Side-chain edits to a minibinder directed at Psb28

The target was the photosystem II reaction center Psb28 protein of Gloeothece citriformis. Its site consisted mainly of two strands, one near the C terminus, together with adjoining loops and part of a helix.

Target sequence: MAQIQFARGLVEDAIPTIRLTRSRTGDSGTATFYFESPNIFADEQTQEVTGMYLIDSEGEIVSREVKGKFINGKPHAIEAILIMNSPDEWERFMRFMERYAQEHGLEFTKA

Starting sequence of the 76-residue binder: MKTVRVTISNYMGTGKNIEVEIDLPDVDPDAEVEAVMINQDEDSDDVNVTIFLVGEDEAEEVWIPKAELDGKEAVQ

Computed backbone of the complex, before any changes:
Amino acid sequence: MAQIQFARGLVEDAIPTIRLTRSRTGDSGTATFYFESPNIFADEQTQEVTGMYLIDSEGEIVSREVKGKFINGKPHAIEAILIMNSPDEWERFMRFMERYAQEHGLEFTKA
Amino acid sequence: MKTVRVTISNYMGTGKNIEVEIDLPDVDPDAEVEAVMINQDEDSDDVNVTIFLVGEDEAEEVWIPKAELDGKEAVQ
């Protein structure tokens, strides 16, 4: 089980575009997630974005760097940034990505 | 120029694995690949391949037309 939530208890079904940046030393990294038309922005939905929660069998990874993107005053996308400050955090995130990809129609291959 | 060989698995649910070579003209041929992500979105005319390089801040993104892939033979 691997899922992403923007409000606790509301599973996000939109598939993100992901960018990964790892420092040359491997000591830090950044993952940027872009969700177009996420279901937390559905018209019937009243929950507010409180963060990005990456949840799997090992627990959760949390980012509070989450921004809505607007067109004509209406939210249409979310950009979220996860900052990883150690090789251990990077490898934990990589395990999440492998599980998430397997469950959601993405292919993710660690070199 | 760096060239990366990427396998697109179970292409569009057909069970075919398709191998492509991606040329990255602005990337050092000695660059190491950290990870590859492939998105075969049903609603897109392209397959998105994102190549993450060791020590680089920006991933290399390539969009491969599905029409090009439809004509390729499967690999094993």
């Amino acid at each position: 089980m691997a899922q992403i939530q923007f409000a606790r208890g509301l599973v996000e079904d939109a598939i993100p575009t992901i960018r990964l940046t790892r420092s040359r030393t491997g000591d830090s990294g950044t993952a940027t997630f872009y969700f177009e038309s996420p279901n937390i922005f559905a018209d019937e939905q009243t929950q507010e974005v409180t963060g990005m929660y990456l949840i799997d069998s090992e627990g959760e990874i949390v980012s509070r760097e989450v921004k809505g993107k607007f067109i004509n005053g209406k939210p249409h996308a979310i950009e979220a940034i996860l900052i990883m400050n150690s090789p251990d955090e990077w490898e934990r995130f990589m395990r999440f990505m492998e599980r998430y990809a397997q469950e959601h129609g993405l292919e993710f291959t660690k070199a | 120029m760096k060239t990366v060989r990427v396998t697109i698995s179970n292409y569009m649910g057909t069970g075919k694995n398709i191998e492509v070579e991606i040329d990255l003209p602005d990337v050092d041929p000695d660059a190491e690949v950290e990870a590859v992500m492939i998105n075969q979105d049903e609603d897109s005319d392209d397959v998105n391949v994102t190549i993450f390089l060791v020590g680089e801040d920006e991933a290399e993104e390539v969009w491969i037309p599905k029409a090009e892939l439809d004509g390729k033979e499967a690999v094993q």

All structures and changes in binding described here were predicted by computation, not observed in experiments.

Initially, the binder's third strand paired with the target's C-terminal segment, with backbone hydrogen bonds from binder E34, V36 and I38 to target A111, T109 and E107, respectively. Binder M37 and F52 lay against target F108 and its surroundings. Each step was made on, and compared with, the best design so far, called the reference.

In step 1, the binder was changed by A59S, and predicted binding was impaired. Binder A59, in a loop, had no steady contact with the target, and the serine variant could not be placed reliably. The contacts did not explain the loss, and the starting design remained the reference.

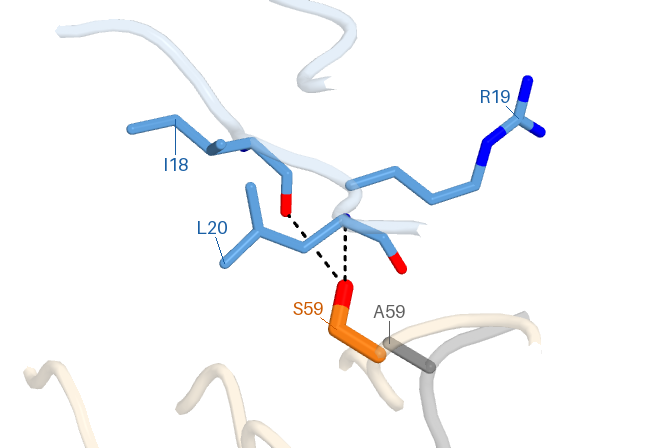
Binder edit A59S, with the old side chain in gray, the new one in orange, and target I18, R19 and L20 in blue. The close-ups each come from a single predicted structure, whose polar contacts are dashed; the text follows the consensus of the predictions, so the two can differ.

The outcome of step 2, combining E34W, V36T and V54I, was a large gain in predicted binding. Binder E34 had formed a salt bridge with target R22 and rested on W90. Tryptophan gave up the salt bridge but covered target L20, R22, W90 and M94, a largely nonpolar patch suited to an aromatic ring. Binder T36 retained the backbone bond to target T109, while loop residue I54 reached target R22 and R24, where valine had made no lasting contact. This step alone could not apportion the credit. All three edits entered the reference.

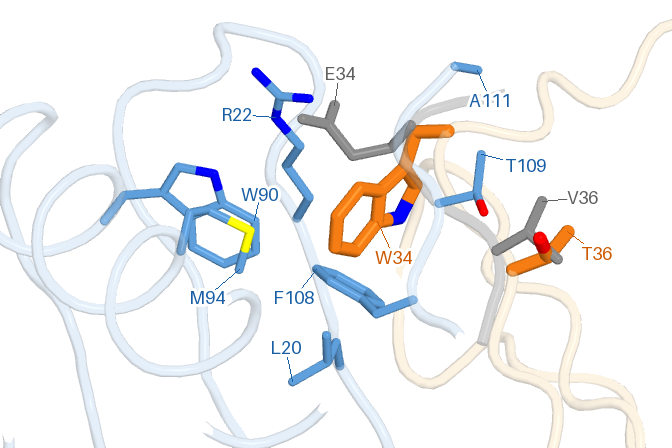
Binder edits E34W and V36T with target L20, R22, W90, M94 and T109.

In step 3, the reversion W34E made the binder bind worse in the model. Glutamate recovered the salt bridge with target R22 and hydrogen-bonded to W90, but no longer touched L20 or M94, and binder I54 lost target R22. With T36 and I54 still present, this isolated position 34 and suggested that covering the patch was worth more than pairing charges. W34 was retained.

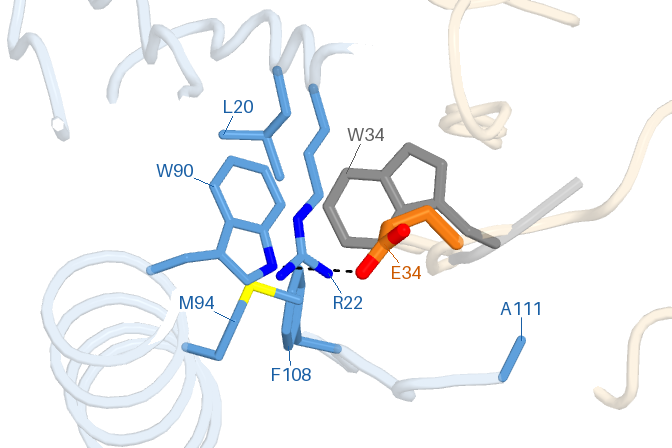
Binder edit W34E with target L20, R22, W90 and M94.

Step 4 altered the binder by S9H, I38K and E58F, and its predicted grip was greatly loosened. Binder S9, in a loop, and I38, in the pairing strand, had both engaged target E107. Binder E58, initially paired with target R19, had no steady partner in this reference. The variant had no dependable placement, so neither its contacts nor a responsible edit could be identified. It was discarded.

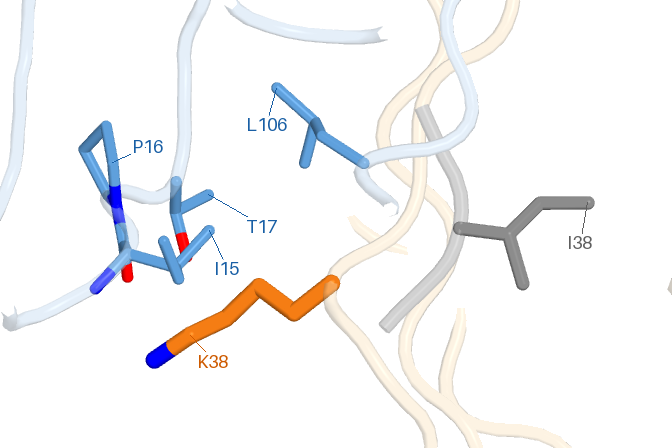
Binder edit I38K, with the old binder laid onto the new pose, near target I15, P16, T17 and L106.

D57S, in step 5, left predicted binding about where it was. Aspartate and serine in this binder loop both only grazed target T21, so the carboxylate apparently contributed little. Binder F52 lost its contact with target F108 without evident cost. The reference was unchanged.

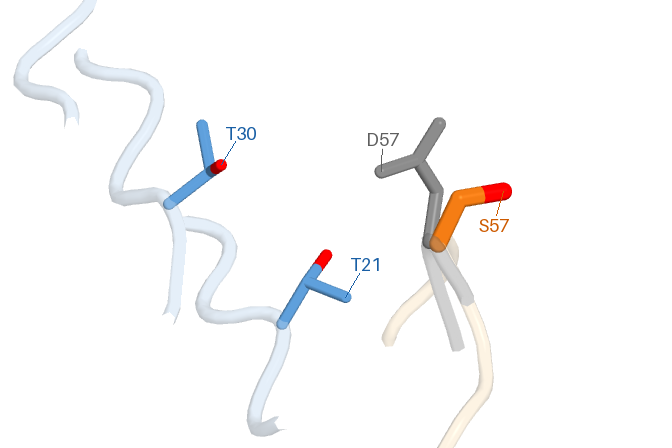
Binder edit D57S with target T21 and T30.

In step 6, the binder received E58P, and an enhancement of predicted binding followed. Neither glutamate nor proline at this loop position made steady contact with the target, so the contacts offered no explanation. Proline restricts the backbone and may have steadied the loop, although removal of the negative charge could also have mattered. The edit was carried forward.

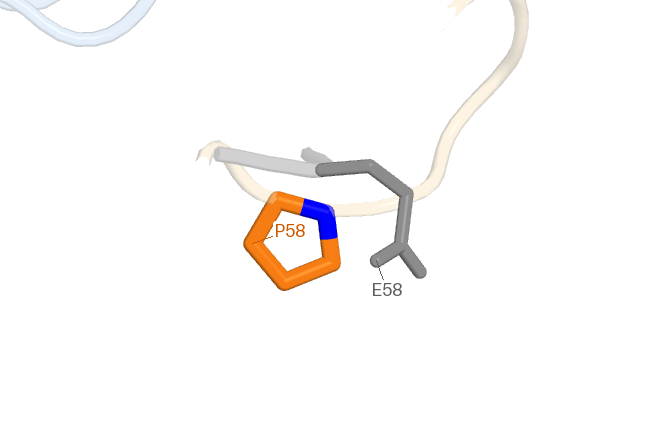
Binder edit E58P, with no target residue close enough to be drawn.

Step 7 applied W34E to the new reference, and the outcome was a large loss of computed binding. Glutamate again paired with target R22 and hydrogen-bonded to W90. It still touched M94, but lost L20 and lay near the like charge of target E91, while binder I54 parted from target R22 and R24. Reduced nonpolar coverage and charge repulsion plausibly both contributed. W34 stayed.

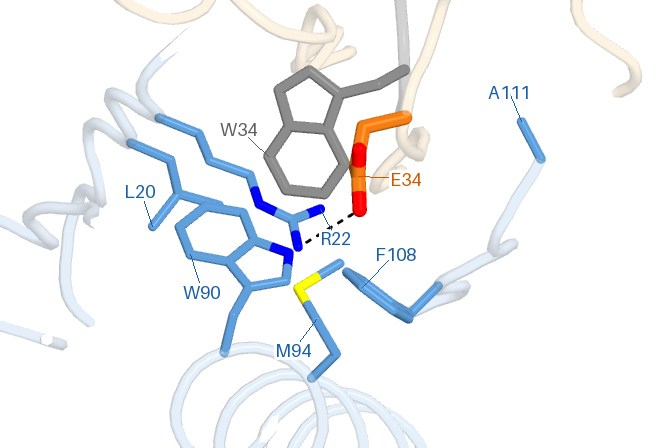
Binder edit W34E with target L20, R22, W90, M94 and A111.

In step 8, N39R, D57G and A59S together made the design a worse binder by prediction. Binder N39, in the third strand, had rested on target L106; arginine kept that contact and also reached I15, hydrogen-bonding to its backbone. In the binder loop, position 57 exchanged a glancing contact with target T21 for one with L20, and S59 only skimmed I18, R19 and L20, whereas alanine had packed against R19. Binder W34 and I54 both lost target R22, and binder F52 lost target R19. These losses may have outweighed the additions, and none of the edits was kept.

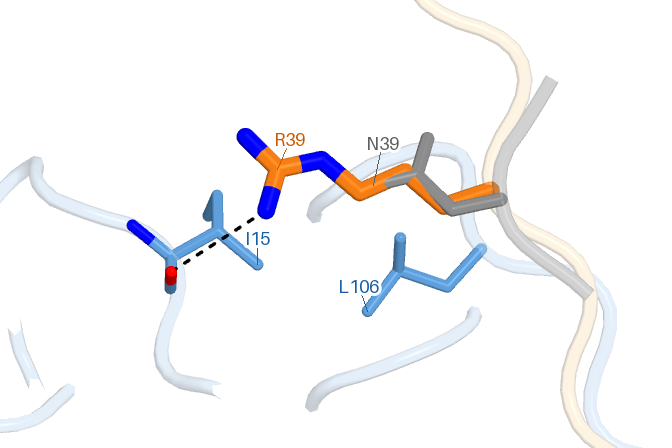
Binder edit N39R with target I15 and L106.

Step 9 altered the binder by N39R, L53F and A59S, and its modelled grip stayed much as it was. Binder R39 and S59 made the same contacts as in step 8. In the fourth strand, F53 merely brushed target R22, as leucine had. The contrast with step 8 could reflect a cost of the flexible glycine at 57 or compensation by F53, but neither was tested alone. The reference stood.

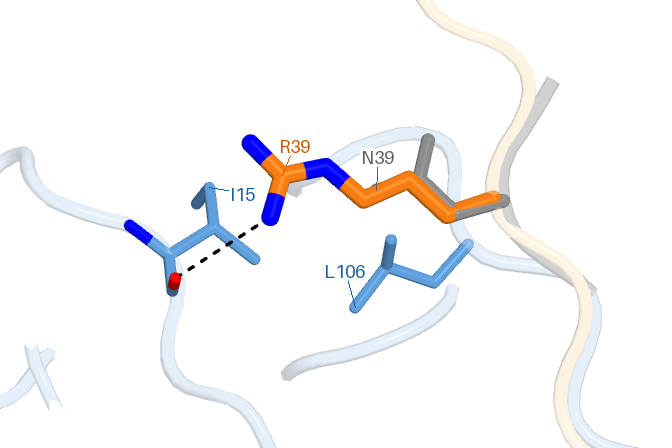
Binder edit N39R beside target I15 and L106.

A59S alone, in step 10, did not appreciably move predicted binding. Serine traded alanine's packing against target R19 for a hydrogen bond to the backbone of L20. Binder P58 and E61 gained contacts with target R19 and T17, respectively, while binder F52 lost R19 and I54 lost R22. The exchanges appeared to cancel, and the difference from step 1 suggested that the effect depended on the surrounding sequence. A59 was retained.

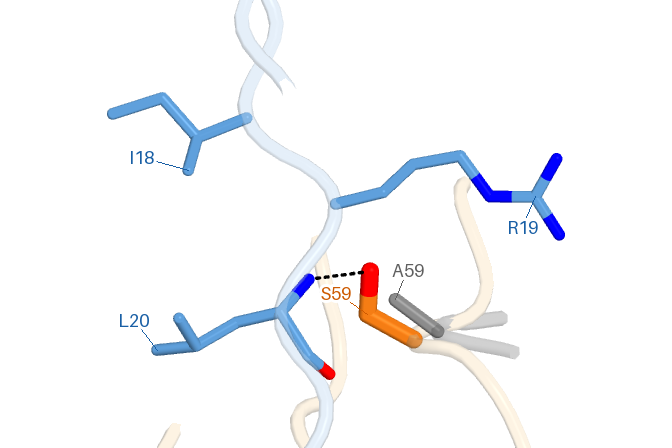
Binder edit A59S with target I18, R19 and L20.

In step 11, the binder's third and fourth strands were changed by A35Y, I38V and F52W, and predicted binding was impaired. Y35 added target M94 and T109 to alanine's contacts with F108 and K110. W52 kept phenylalanine's partners, target R19, L20 and F108, and added packing and a hydrogen bond at I18. V38 held the backbone bond to target E107 but no longer packed against it. The larger rings may have crowded the interface, or the shorter valine may have covered too little. All three edits were dropped.

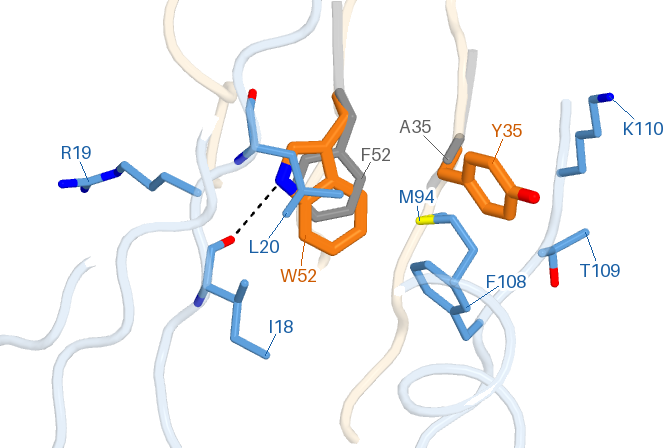
Binder edits F52W and A35Y with target I18, R19, L20, M94, F108 and K110.

The outcome of N39G, in step 12, was a loss of predicted binding. Glycine scarcely reached target L106, against which asparagine had packed. Binder W34 shifted from target R22 toward I18 and F93, and binder F52 lost target R19 and L20, although binder L53 gained a backbone bond to L20. Glycine is generally a poor strand former, so added flexibility may have compounded the lost packing. N39 was kept.

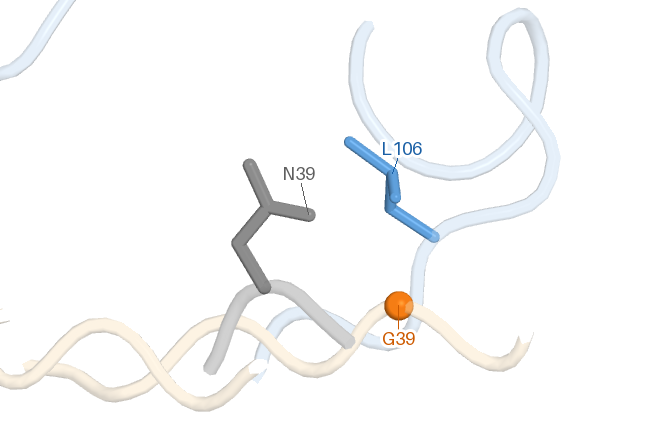
Binder edit N39G with target L106.

In step 13, V33W, W34Q and I54Y made the binder bind far worse in the model. Binder V33, in a loop, had only grazed target A111, whereas W34 had covered the patch around target W90, and I54 had lain against target R22 and R24. No trustworthy arrangement of the new complex emerged. Harm from removing the ring at 34 would agree with the glutamate reversions, but the two bulkier loop residues could also have interfered. The variant was set aside.

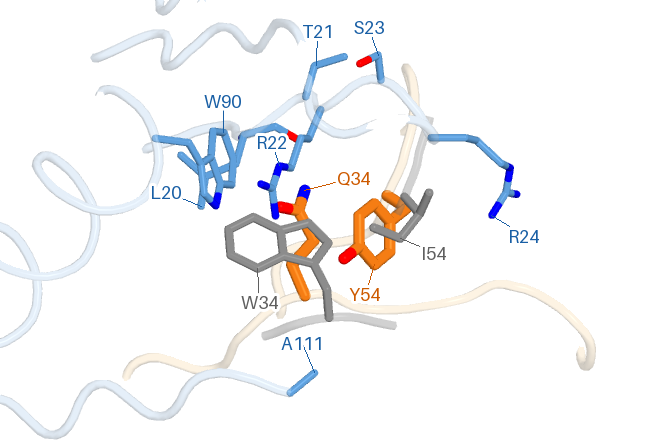
Binder edits W34Q and I54Y with target L20, R22, R24 and W90.

Step 14 altered the binder by W34S alone, and its predicted grip was greatly loosened. Serine is too small and polar to replace tryptophan across target L20, R22, W90 and M94, and the variant could not be positioned with confidence. That a single edit did this suggested that position 34 anchored the interface. The reference was retained.

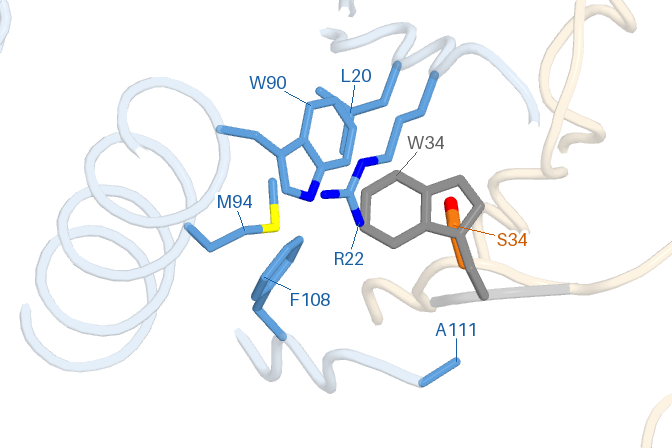
Binder edit W34S with target L20, R22, W90 and M94.

S9R, in step 15, impaired computed binding. Serine in this binder loop had hydrogen-bonded to target E107 through both backbone and side chain. Arginine kept the backbone bond and lay against E107, but formed no salt bridge despite its opposite charge. Binder M37, F52 and I54 also lost packing. A short, well-placed hydroxyl seemed to fit better, and S9 stayed.

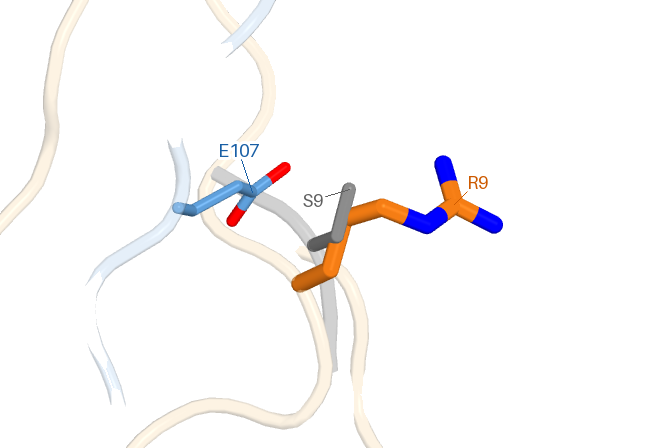
Binder edit S9R with target E107.

In step 16, the binder was changed by I38K, with no net effect on predicted binding. Lysine preserved both the backbone bond and the packing with target E107, probably through its aliphatic stem, and added a hydrogen bond to target T109. This argued against I38K alone having caused the loss in step 4, although the reference had since changed. The edit was not adopted.

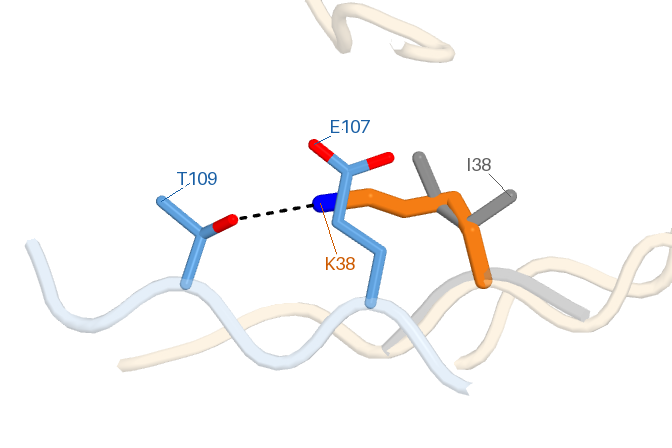
Binder edit I38K with target E107 and T109.

The outcome of W34F, in step 17, was a gain in predicted binding. Phenylalanine kept the contacts with target L20, R22 and W90 and the backbone bond to A111, while exchanging M94 for T21. Binder M37 additionally reached target M97, and binder F52 reached target I18. The smaller ring may have preserved aromatic coverage while letting its neighbors settle closer. The edit was kept.

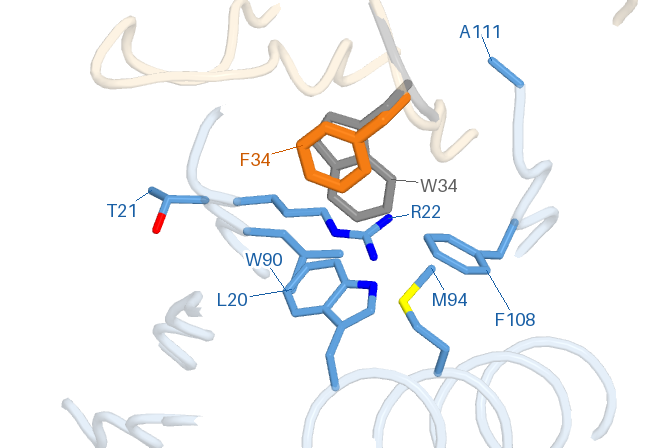
Binder edit W34F with target L20, T21, R22, W90 and M94.

The design from step 17 was the best overall. It differed from the start by E34F, V36T, V54I and E58P and was predicted to bind far better, with a confidently modelled interface.

Final sequence: MKTVRVTISNYMGTGKNIEVEIDLPDVDPDAEVFATMINQDEDSDDVNVTIFLIGEDPAEEVWIPKAELDGKEAVQ

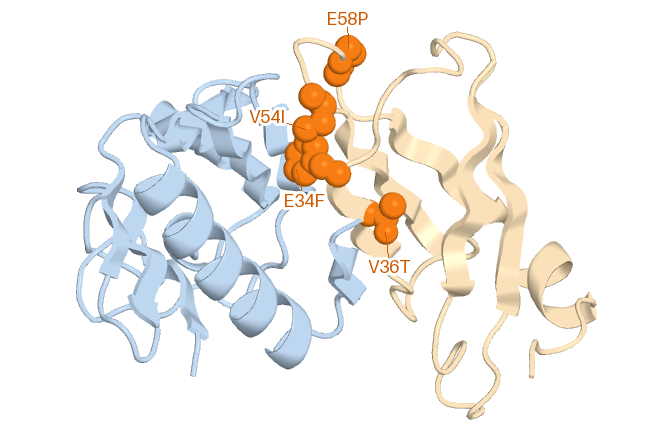
The whole final complex, with the target in pale blue, the binder in pale orange and the side chains that differ from the start as orange spheres.

Overall, the predictions favored a binder strand paired through the backbone at positions 34, 36 and 38 with target A111, T109 and E107. The clearest preference was for an aromatic ring at binder position 34, phenylalanine ahead of tryptophan, against target L20, R22 and W90. In the best model, nonpolar binder residues A35, M37 and F52 covered the surface around target I18 and F108, I54 lay against target R22 and R24, and E61 formed a salt bridge with target R19, although their separate contributions were untested.

Elsewhere on the binder, the predictions favored serine at 9 for hydrogen bonding to target E107, a side chain at 39 that reached target L106, and proline at 58, while accepting isoleucine or lysine at 38. They disfavored glutamate or serine at 34, arginine at 9, glycine at 39, and the combination of larger rings at 35 and 52 with valine at 38. Added hydrogen bonds and salt bridges generally brought no predicted benefit when existing packing was lost alongside them.